# A helical minibinder against UPF0122 protein Apau_0771

The surface covered by the binder is formed by two neighbouring stretches of the target, a UPF0122 protein, Apau_0771, from Synergistaceae. One stretch is a helix running through a short loop into the next helix. The other is a helical segment from later in the chain. Together they present leucines, alanines and aromatic rings, mixed with polar and charged side chains.

Target sequence, possibly one domain of the protein: MEPEKRLEERLRMGRLYDRYGALLTPKQREACDLVLLQDWSLAEAASALGVTRQGIHDLIQRSREHLEEAEAALGFLKERQKLHRALADLVGRHREELPEPFVRELFVLIEPEEGDSADV

Starting binder, 80 residues: SDEELERQTEEIVRQLEEAIRSRDPEEIARRAEEIYEEGAGKPPLYRAAYELIERANSTRDRELAEAYERAARALVGLPD

In silico complex, binder last:
């Protein structure tokens, strides 16, 4: 798998966890916090949680499956991305009417969670 | 339809309110499992679960917030 695709999958997992993490079991959340948010190795997380390295891997994989299922049912991440694209298009159509500092400030407010920057 | 989905979602939340207010974990789990097993389908179950999470996040009562979170997980088949 290409490094760029692996990074995009990691970022997506993080965004899904930010939105839907409360729908995971406590054990799944503990594993995700250590591995995804704190960037612990699987071995370190396994030691901390009293499970095997394979056990952590399985917790993360099941968490991913749950988070993707929640997104399939709710679509909040997809709708946020759609809104960001629509806003980027609108700003682009009116670019000469808008002060550069305003545009920068607007996209700081609406893009941090998605991580996408519109290359306009 | 979106109207039917909203109605189903509101009904699920309504069915859980009394159990959640009791703060009895076993009653909350029992009611949520019954609703899950009735086969409402994933969209209304997940939407109701998300509504409960928003309520958990908007209260300072930790015990009530935990009750909302337990109900949300049970609605999507995660009782533990």

In the starting model, binder helix 3 supplied most of the contacts. Its K42 formed a salt bridge with target E69, and its Y46 hydrogen-bonded to the same glutamate. Further along, binder R47 touched target L74, binder Y50 lay against target L74 and F76, and binder I53 met target A22 and L23. From helix 4, binder R73 reached target L23 and binder L78 reached target H66.

All structures and binding outcomes described here were computed, and none was measured in an experiment. In each round, a script made mutations in the template, meaning the best binder so far, and the variant was compared with that template. Mutations always refer to the binder.

## The contact faces of helices 3 and 4

Round 1 combined Y50I, A72G and D80E, and predicted binding was reduced. The variant could not be placed reliably on the target. Binder Y50 had rested on target L74 and F76, whereas A72 only grazed target L23 and D80 only grazed target P26. The shorter isoleucine may have failed to span the hydrophobic patch, although glycine could also have loosened helix 4. The starting design remained the template.

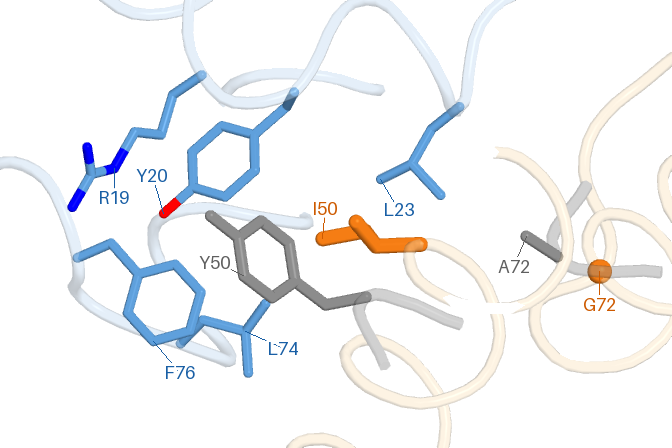
Y50I and A72G near target Y20, L23, L74 and F76, with old side chains gray, new ones orange and target residues blue. In every panel, a dashed line is a polar contact in that particular model; the text counts only contacts that most of the models share.

Round 2 introduced E51I and R73H, giving a better predicted binder. Position 51, on helix 3, made no lasting target contact in either form. Binder R73 had touched target L23 but brought its positive charge close to target R29. Histidine kept the L23 contact and hydrogen-bonded to the backbone of target L24. Being shorter and mostly neutral, it probably suited this loop better. Elsewhere, binder Y46 switched its hydrogen bond from target E69 to H66, and binder R47 gained one to the backbone of target A73. Both mutations entered the template.

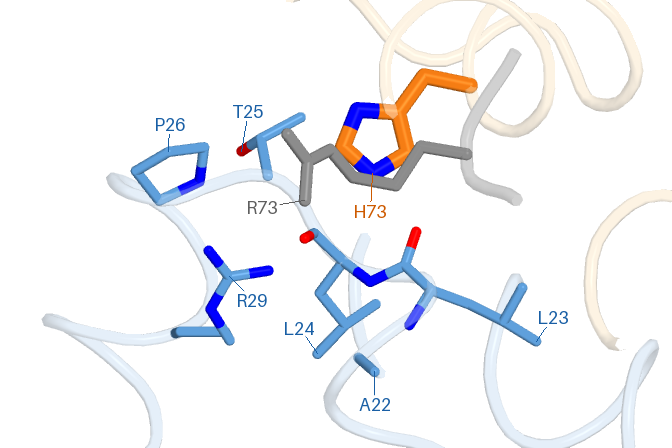
R73H beside target L23, L24 and R29.

In round 3, R70D and L78A improved predicted binding. Both lay on helix 4, where position 70 had no persistent target contact before or after. The alanine gave up the contacts of binder L78 with target L24 and H66, while binder D80 settled against target R62. Removing bulk may have let the end of the chain lie more comfortably, but the contacts did not clearly explain the gain. The pair was carried forward.

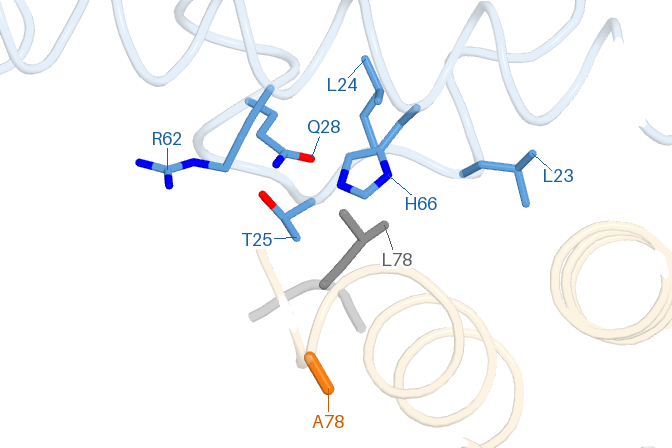
L78A near target L24, R62 and H66.

## Helix 3 and the hydrophobic patch

The round 4 variant, with A49D and Y50E, scored far below the template in predicted binding and had no dependable bound structure. Binder A49 had sat at the edge of target L23, and Y50 had by now come to cover target Y20, L74 and F76. Carboxylates lose favorable interactions with water when pressed against such nonpolar groups, which was a likely cause. Neither mutation was kept.

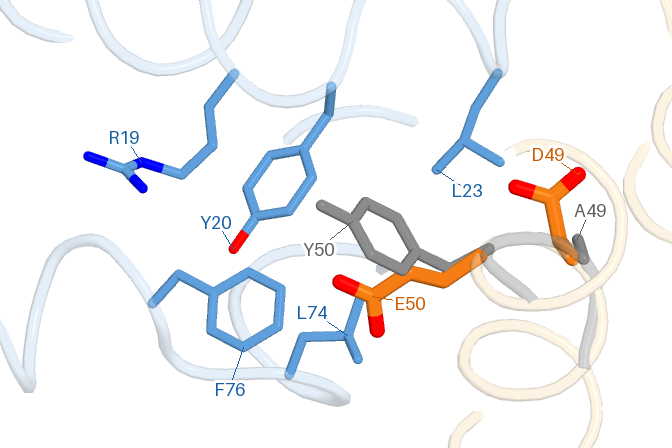
Y50E and A49D, laid onto the template's pose, near target Y20, L23, L74 and F76.

Round 5 brought together Y46F, A49L and I53D, a set predicted to be very harmful. Again the binding arrangement was uncertain. Phenylalanine lacked the hydroxyl through which binder Y46 bonded to target H66. Leucine added bulk beside target L23, and aspartate put a charge where binder I53 had touched target A22. Any of the three could have contributed, and all were discarded.

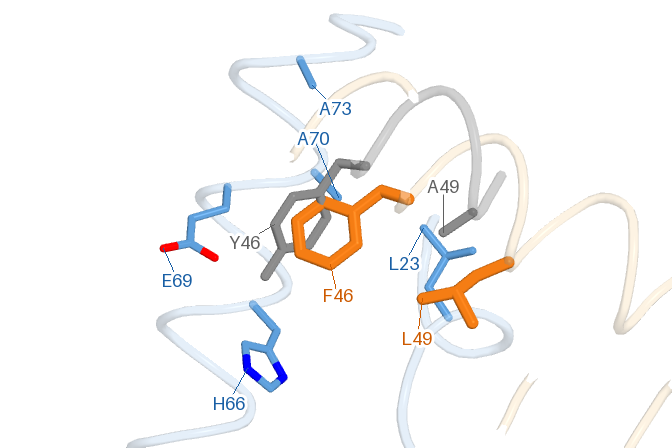
Y46F and A49L near target L23, H66, E69 and A70.

With Y50F and H73R, round 6 produced a much poorer predicted binder. Binder F50 retained target F76 but lost Y20 and L74. Binder H73 had been hydrogen-bonding to the backbone of target A22 and L24, and the arginine lost these bonds while again approaching target R29. The hydrogen bonds from binder Y46 to target H66 and from binder R47 to target A73 also disappeared, suggesting a shift of the whole interface. The template stood.

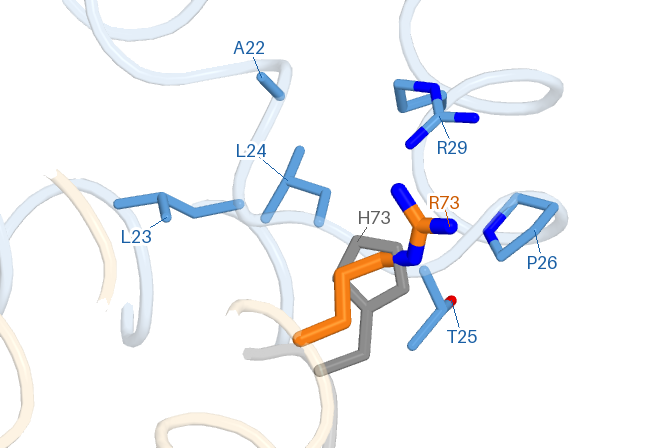
H73R beside target A22, L24 and R29.

In round 7, Y46F and R47N sharply reduced predicted binding. No convincing complex emerged. In the template, these neighbours hydrogen-bonded to target H66 and the backbone of target A73, and binder R47 also lay along target A73 and L74. Phenylalanine could not make the first bond, and asparagine was probably too short for the second. The variant was dropped.

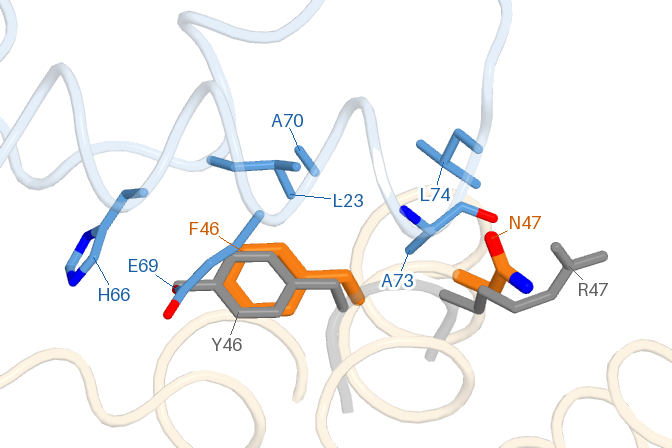
Y46F and R47N facing target H66, E69, A73 and L74.

## The target loop and the polar rim

Round 8 tested H73R, V76L and D80S, and predicted binding fell. Binder R73 merely brushed target residues 23 to 26, without the backbone hydrogen bonds of histidine. On helix 4, L76 made firmer contact with target L23 than valine had, while S80 in the tail let go of target R62. The result fitted a preference for histidine at position 73, though that mutation was not isolated. The template was retained.

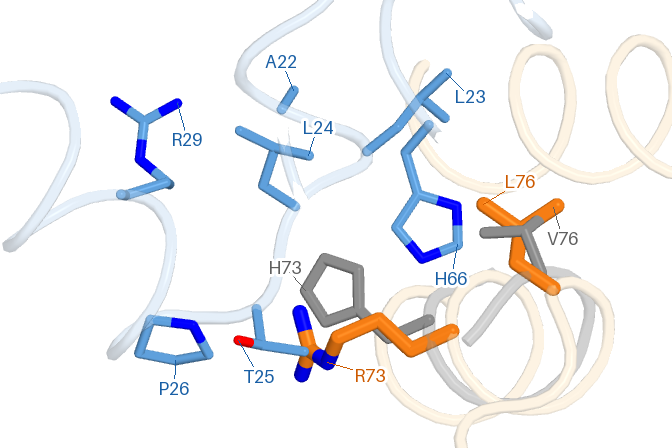
H73R and V76L near target L23, L24, T25 and H66.

K42Y and Y50H, in round 9, made a poorer predicted binder. Binder Y42 still touched target E69 but could not replace the lysine's salt bridge. The smaller, more polar ring of binder H50 reached target L74 and F76 but not Y20. Binder R47 also stopped leaning on target A73, and D80 left target R62. Lost charge pairing and thinner hydrophobic coverage were both plausible causes, and the pair was set aside.

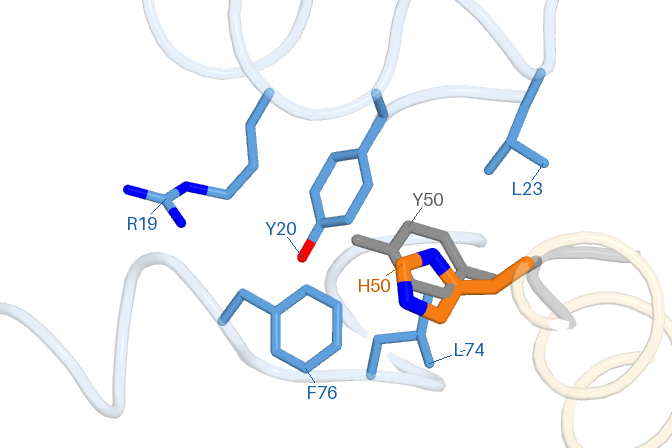
Y50H facing target Y20, L74 and F76.

Round 10 paired P43R with A49S, and predicted binding was greatly reduced. Binder R43 made a fuller contact with target A73 than proline had, and S49, like alanine, only skimmed target L23. Binder Y46 gained a hydrogen bond to target E69 and a contact with A73. However, binder R47 lost its hold on target A73, and binder Y50 lost target Y20. The arginine may have displaced its neighbours, or losing proline may have altered the start of helix 3. Neither change was adopted.

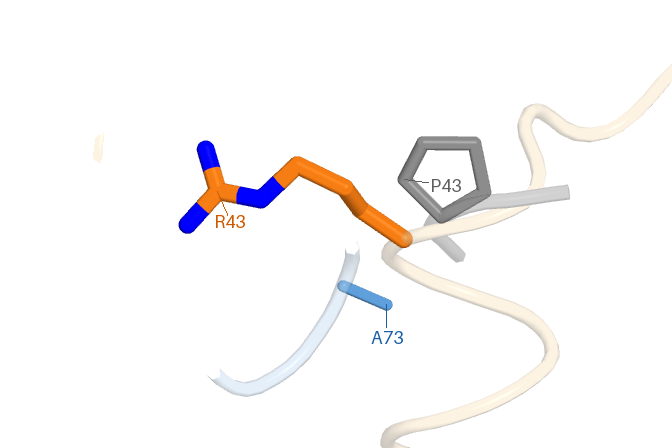
P43R beside target A73.

The mutations of round 11, I53K and D80E, were predicted to be strongly harmful. The variant found no well-defined position on the target. Binder I53 had supplied a nonpolar contact with target A22, for which a charged lysine was probably a poor substitute. The effect of lengthening binder D80, next to target R62, could not be separated from this. The template did not change.

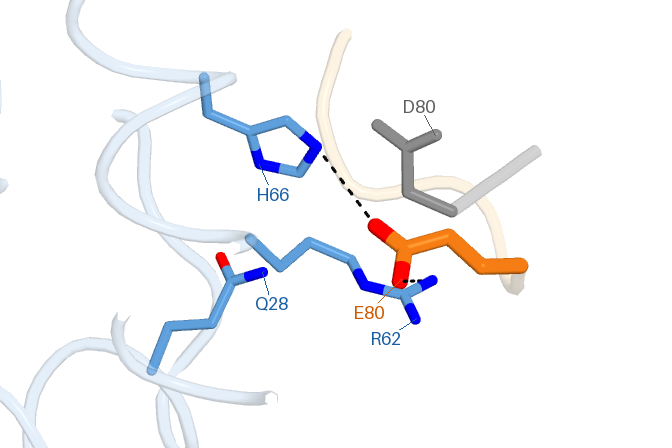
D80E near target Q28, R62 and H66.

Round 12 joined K42E to I53K and scored far below the template in predicted binding. Its placement was also unresolved. Besides repeating the lysine next to target A22, it replaced the binder's salt-bridge partner for target E69 with a like charge, which would be expected to repel. It too was discarded.

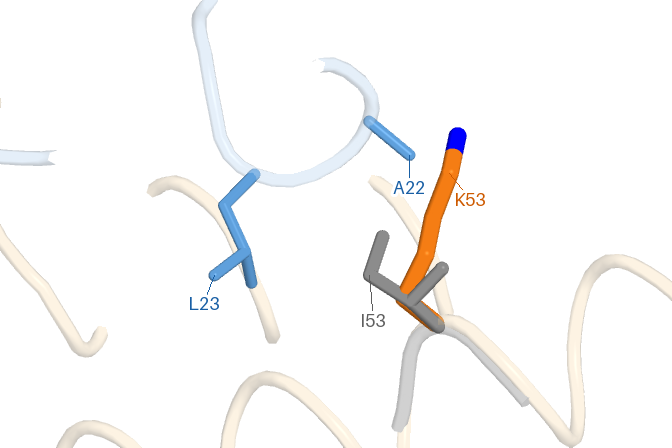
I53K, laid onto the template's pose, beside target A22 and L23.

## Interface margins and the binder's tail

Round 13 introduced E6Q, A49G and G77S, and predicted binding was improved. Position 6, on helix 1, stayed clear of the target. Binder G49 remained in marginal contact with target L23, and S77 on helix 4 lightly touched target T25 as well as H66. Glycine might have allowed a closer approach, and serine might have steadied the helix end, but these small contact changes did not account for the result. All three joined the template.

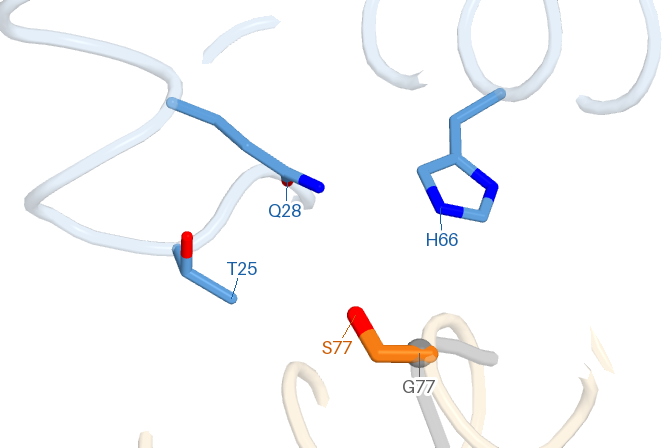
G77S near target T25, Q28 and H66.

In round 14, R47M and D80E gave a far poorer predicted binder. Binder E80 gained a salt bridge with target R62 and closer contact with H66. Binder M47 still touched target L74 but could not hydrogen-bond to the backbone of target A73. Binder Y46 also lost its packing against target H66, as did binder H73 against target L24. The new salt bridge apparently did not make up for these losses, and the variant was rejected.

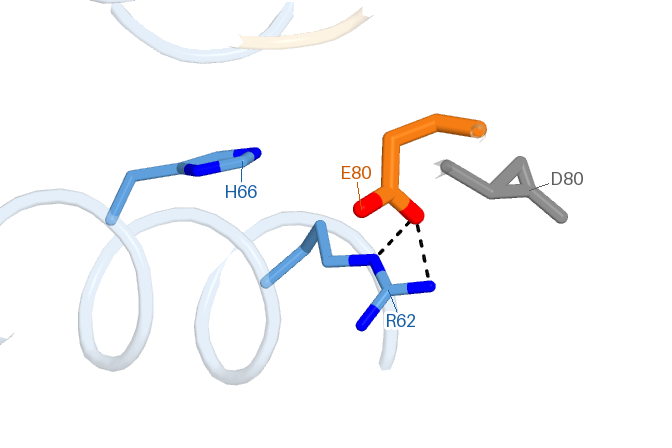
D80E beside target R62 and H66.

I53M and H73Y, in round 15, lowered predicted binding by a wide margin. Binder M53 reached target L23 in addition to A22. Binder Y73 stayed against target L24 and T25 but lost L23 and the backbone hydrogen bonds, and binder V76 parted from target H66. The larger ring probably could not sit in the loop as histidine did. The template was kept.

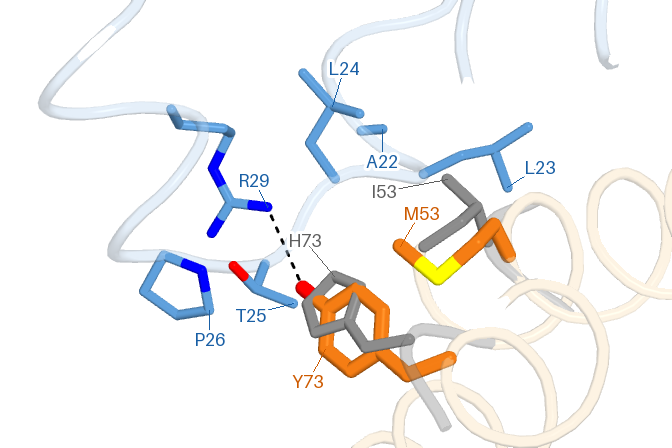
H73Y and I53M near target A22, L23, L24 and T25.

Round 16 made N57D and V76I, leaving predicted binding essentially unchanged. Position 57, on helix 3, had no lasting target contact either way. Binder I76 lay against target H66 as valine had, so the extra carbon seemed to be tolerated. With no clear gain, the pair was not carried forward.

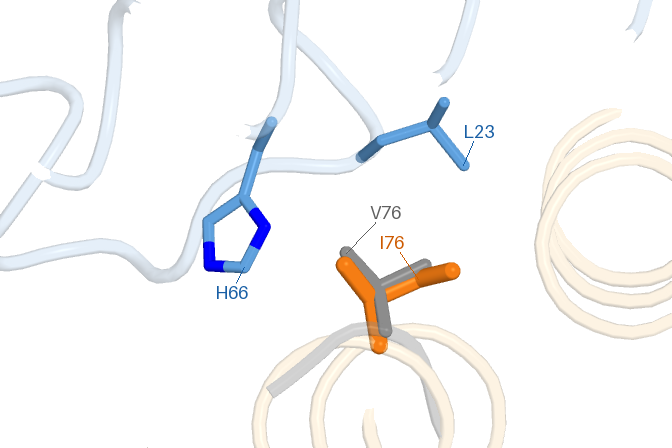
V76I near target L23 and H66.

## Outer positions and the middle of helix 3

Round 17 combined Q15L, E38G and P44A, which together were predicted to be harmless but no real help. These sites lay on helices 1, 2 and 3 respectively. None engaged the target persistently before or after mutation, consistent with the neutral result. The template stayed the same.

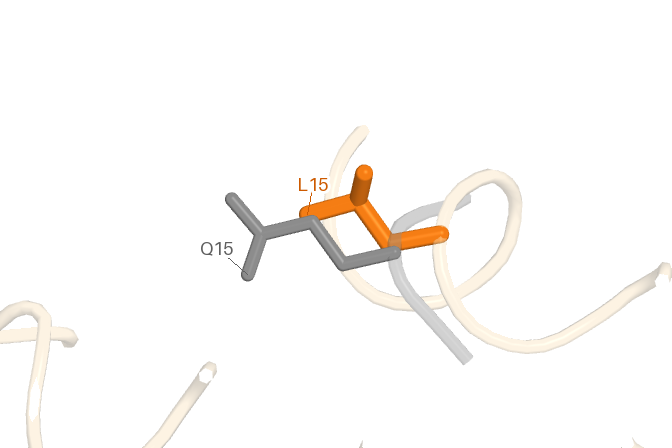
Q15L, with no target residue close enough to be drawn.

In round 18, R47Q and Y50M greatly reduced predicted binding. Binder Q47 kept target L74 but lost the hydrogen bond to the backbone of target A73. Binder M50 turned to target L23, abandoning Y20, L74 and F76. Binder Y46 lost its packing on target H66, gained a hydrogen bond to E69 and, along with binder P43, leaned on target A73. Flexible methionine seemed unable to replace the broad ring, and both mutations were dropped.

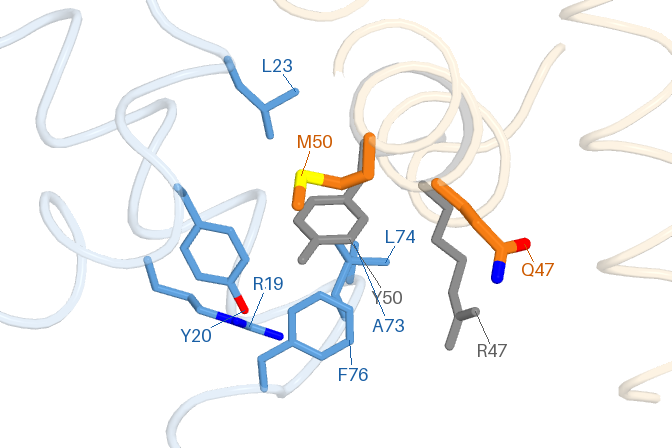
Y50M and R47Q facing target Y20, L23, A73, L74 and F76.

## What the target favors

The best design was the template from round 13, carrying E6Q, A49G, E51I, R70D, R73H, G77S and L78A. Its interface was modelled with confidence, and its predicted binding was far better than that of the starting design.

Final binder: SDEELQRQTEEIVRQLEEAIRSRDPEEIARRAEEIYEEGAGKPPLYRAGYILIERANSTRDRELAEAYEDAAHALVSAPD

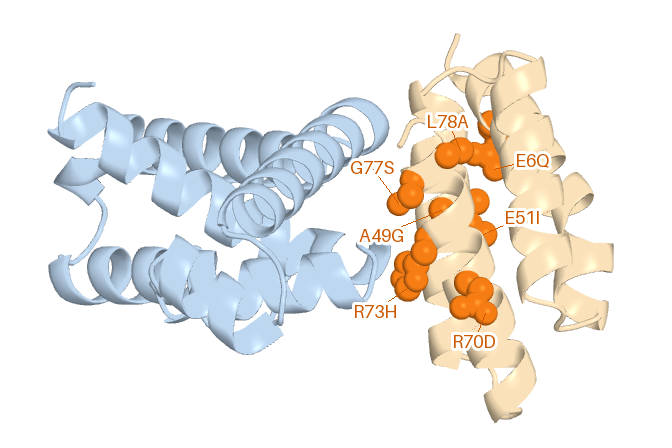
The final complex, with the target pale blue, the binder pale orange and side chains that differ from the start as orange spheres.

Because mutations came in groups, the preferences at single positions are inferences. On binder helix 3, the predictions favored lysine at 42 to pair with target E69, tyrosine at 46 to hydrogen-bond with target H66, and arginine at 47 to reach the backbone of target A73. They favored tyrosine at 50 across target Y20, L74 and F76, and isoleucine at 53 against target A22. Every variant that replaced one of these residues was a poorer predicted binder, even when the replacement was chemically similar.

On binder helix 4, the predictions favored histidine at 73, which hydrogen-bonded to the backbone of target A22 and L24. Valine or isoleucine at 76 suited target H66. Small residues, glycine at binder position 49 and alanine at 78, accompanied predicted gains.

The predictions argued against acids facing the hydrophobic patch or target E69, charges at binder position 53, and arginine or tyrosine at binder position 73. Above all, they favored keeping the aromatic packing and the hydrogen bonds to the target's backbone over trading them for new contacts at the rim.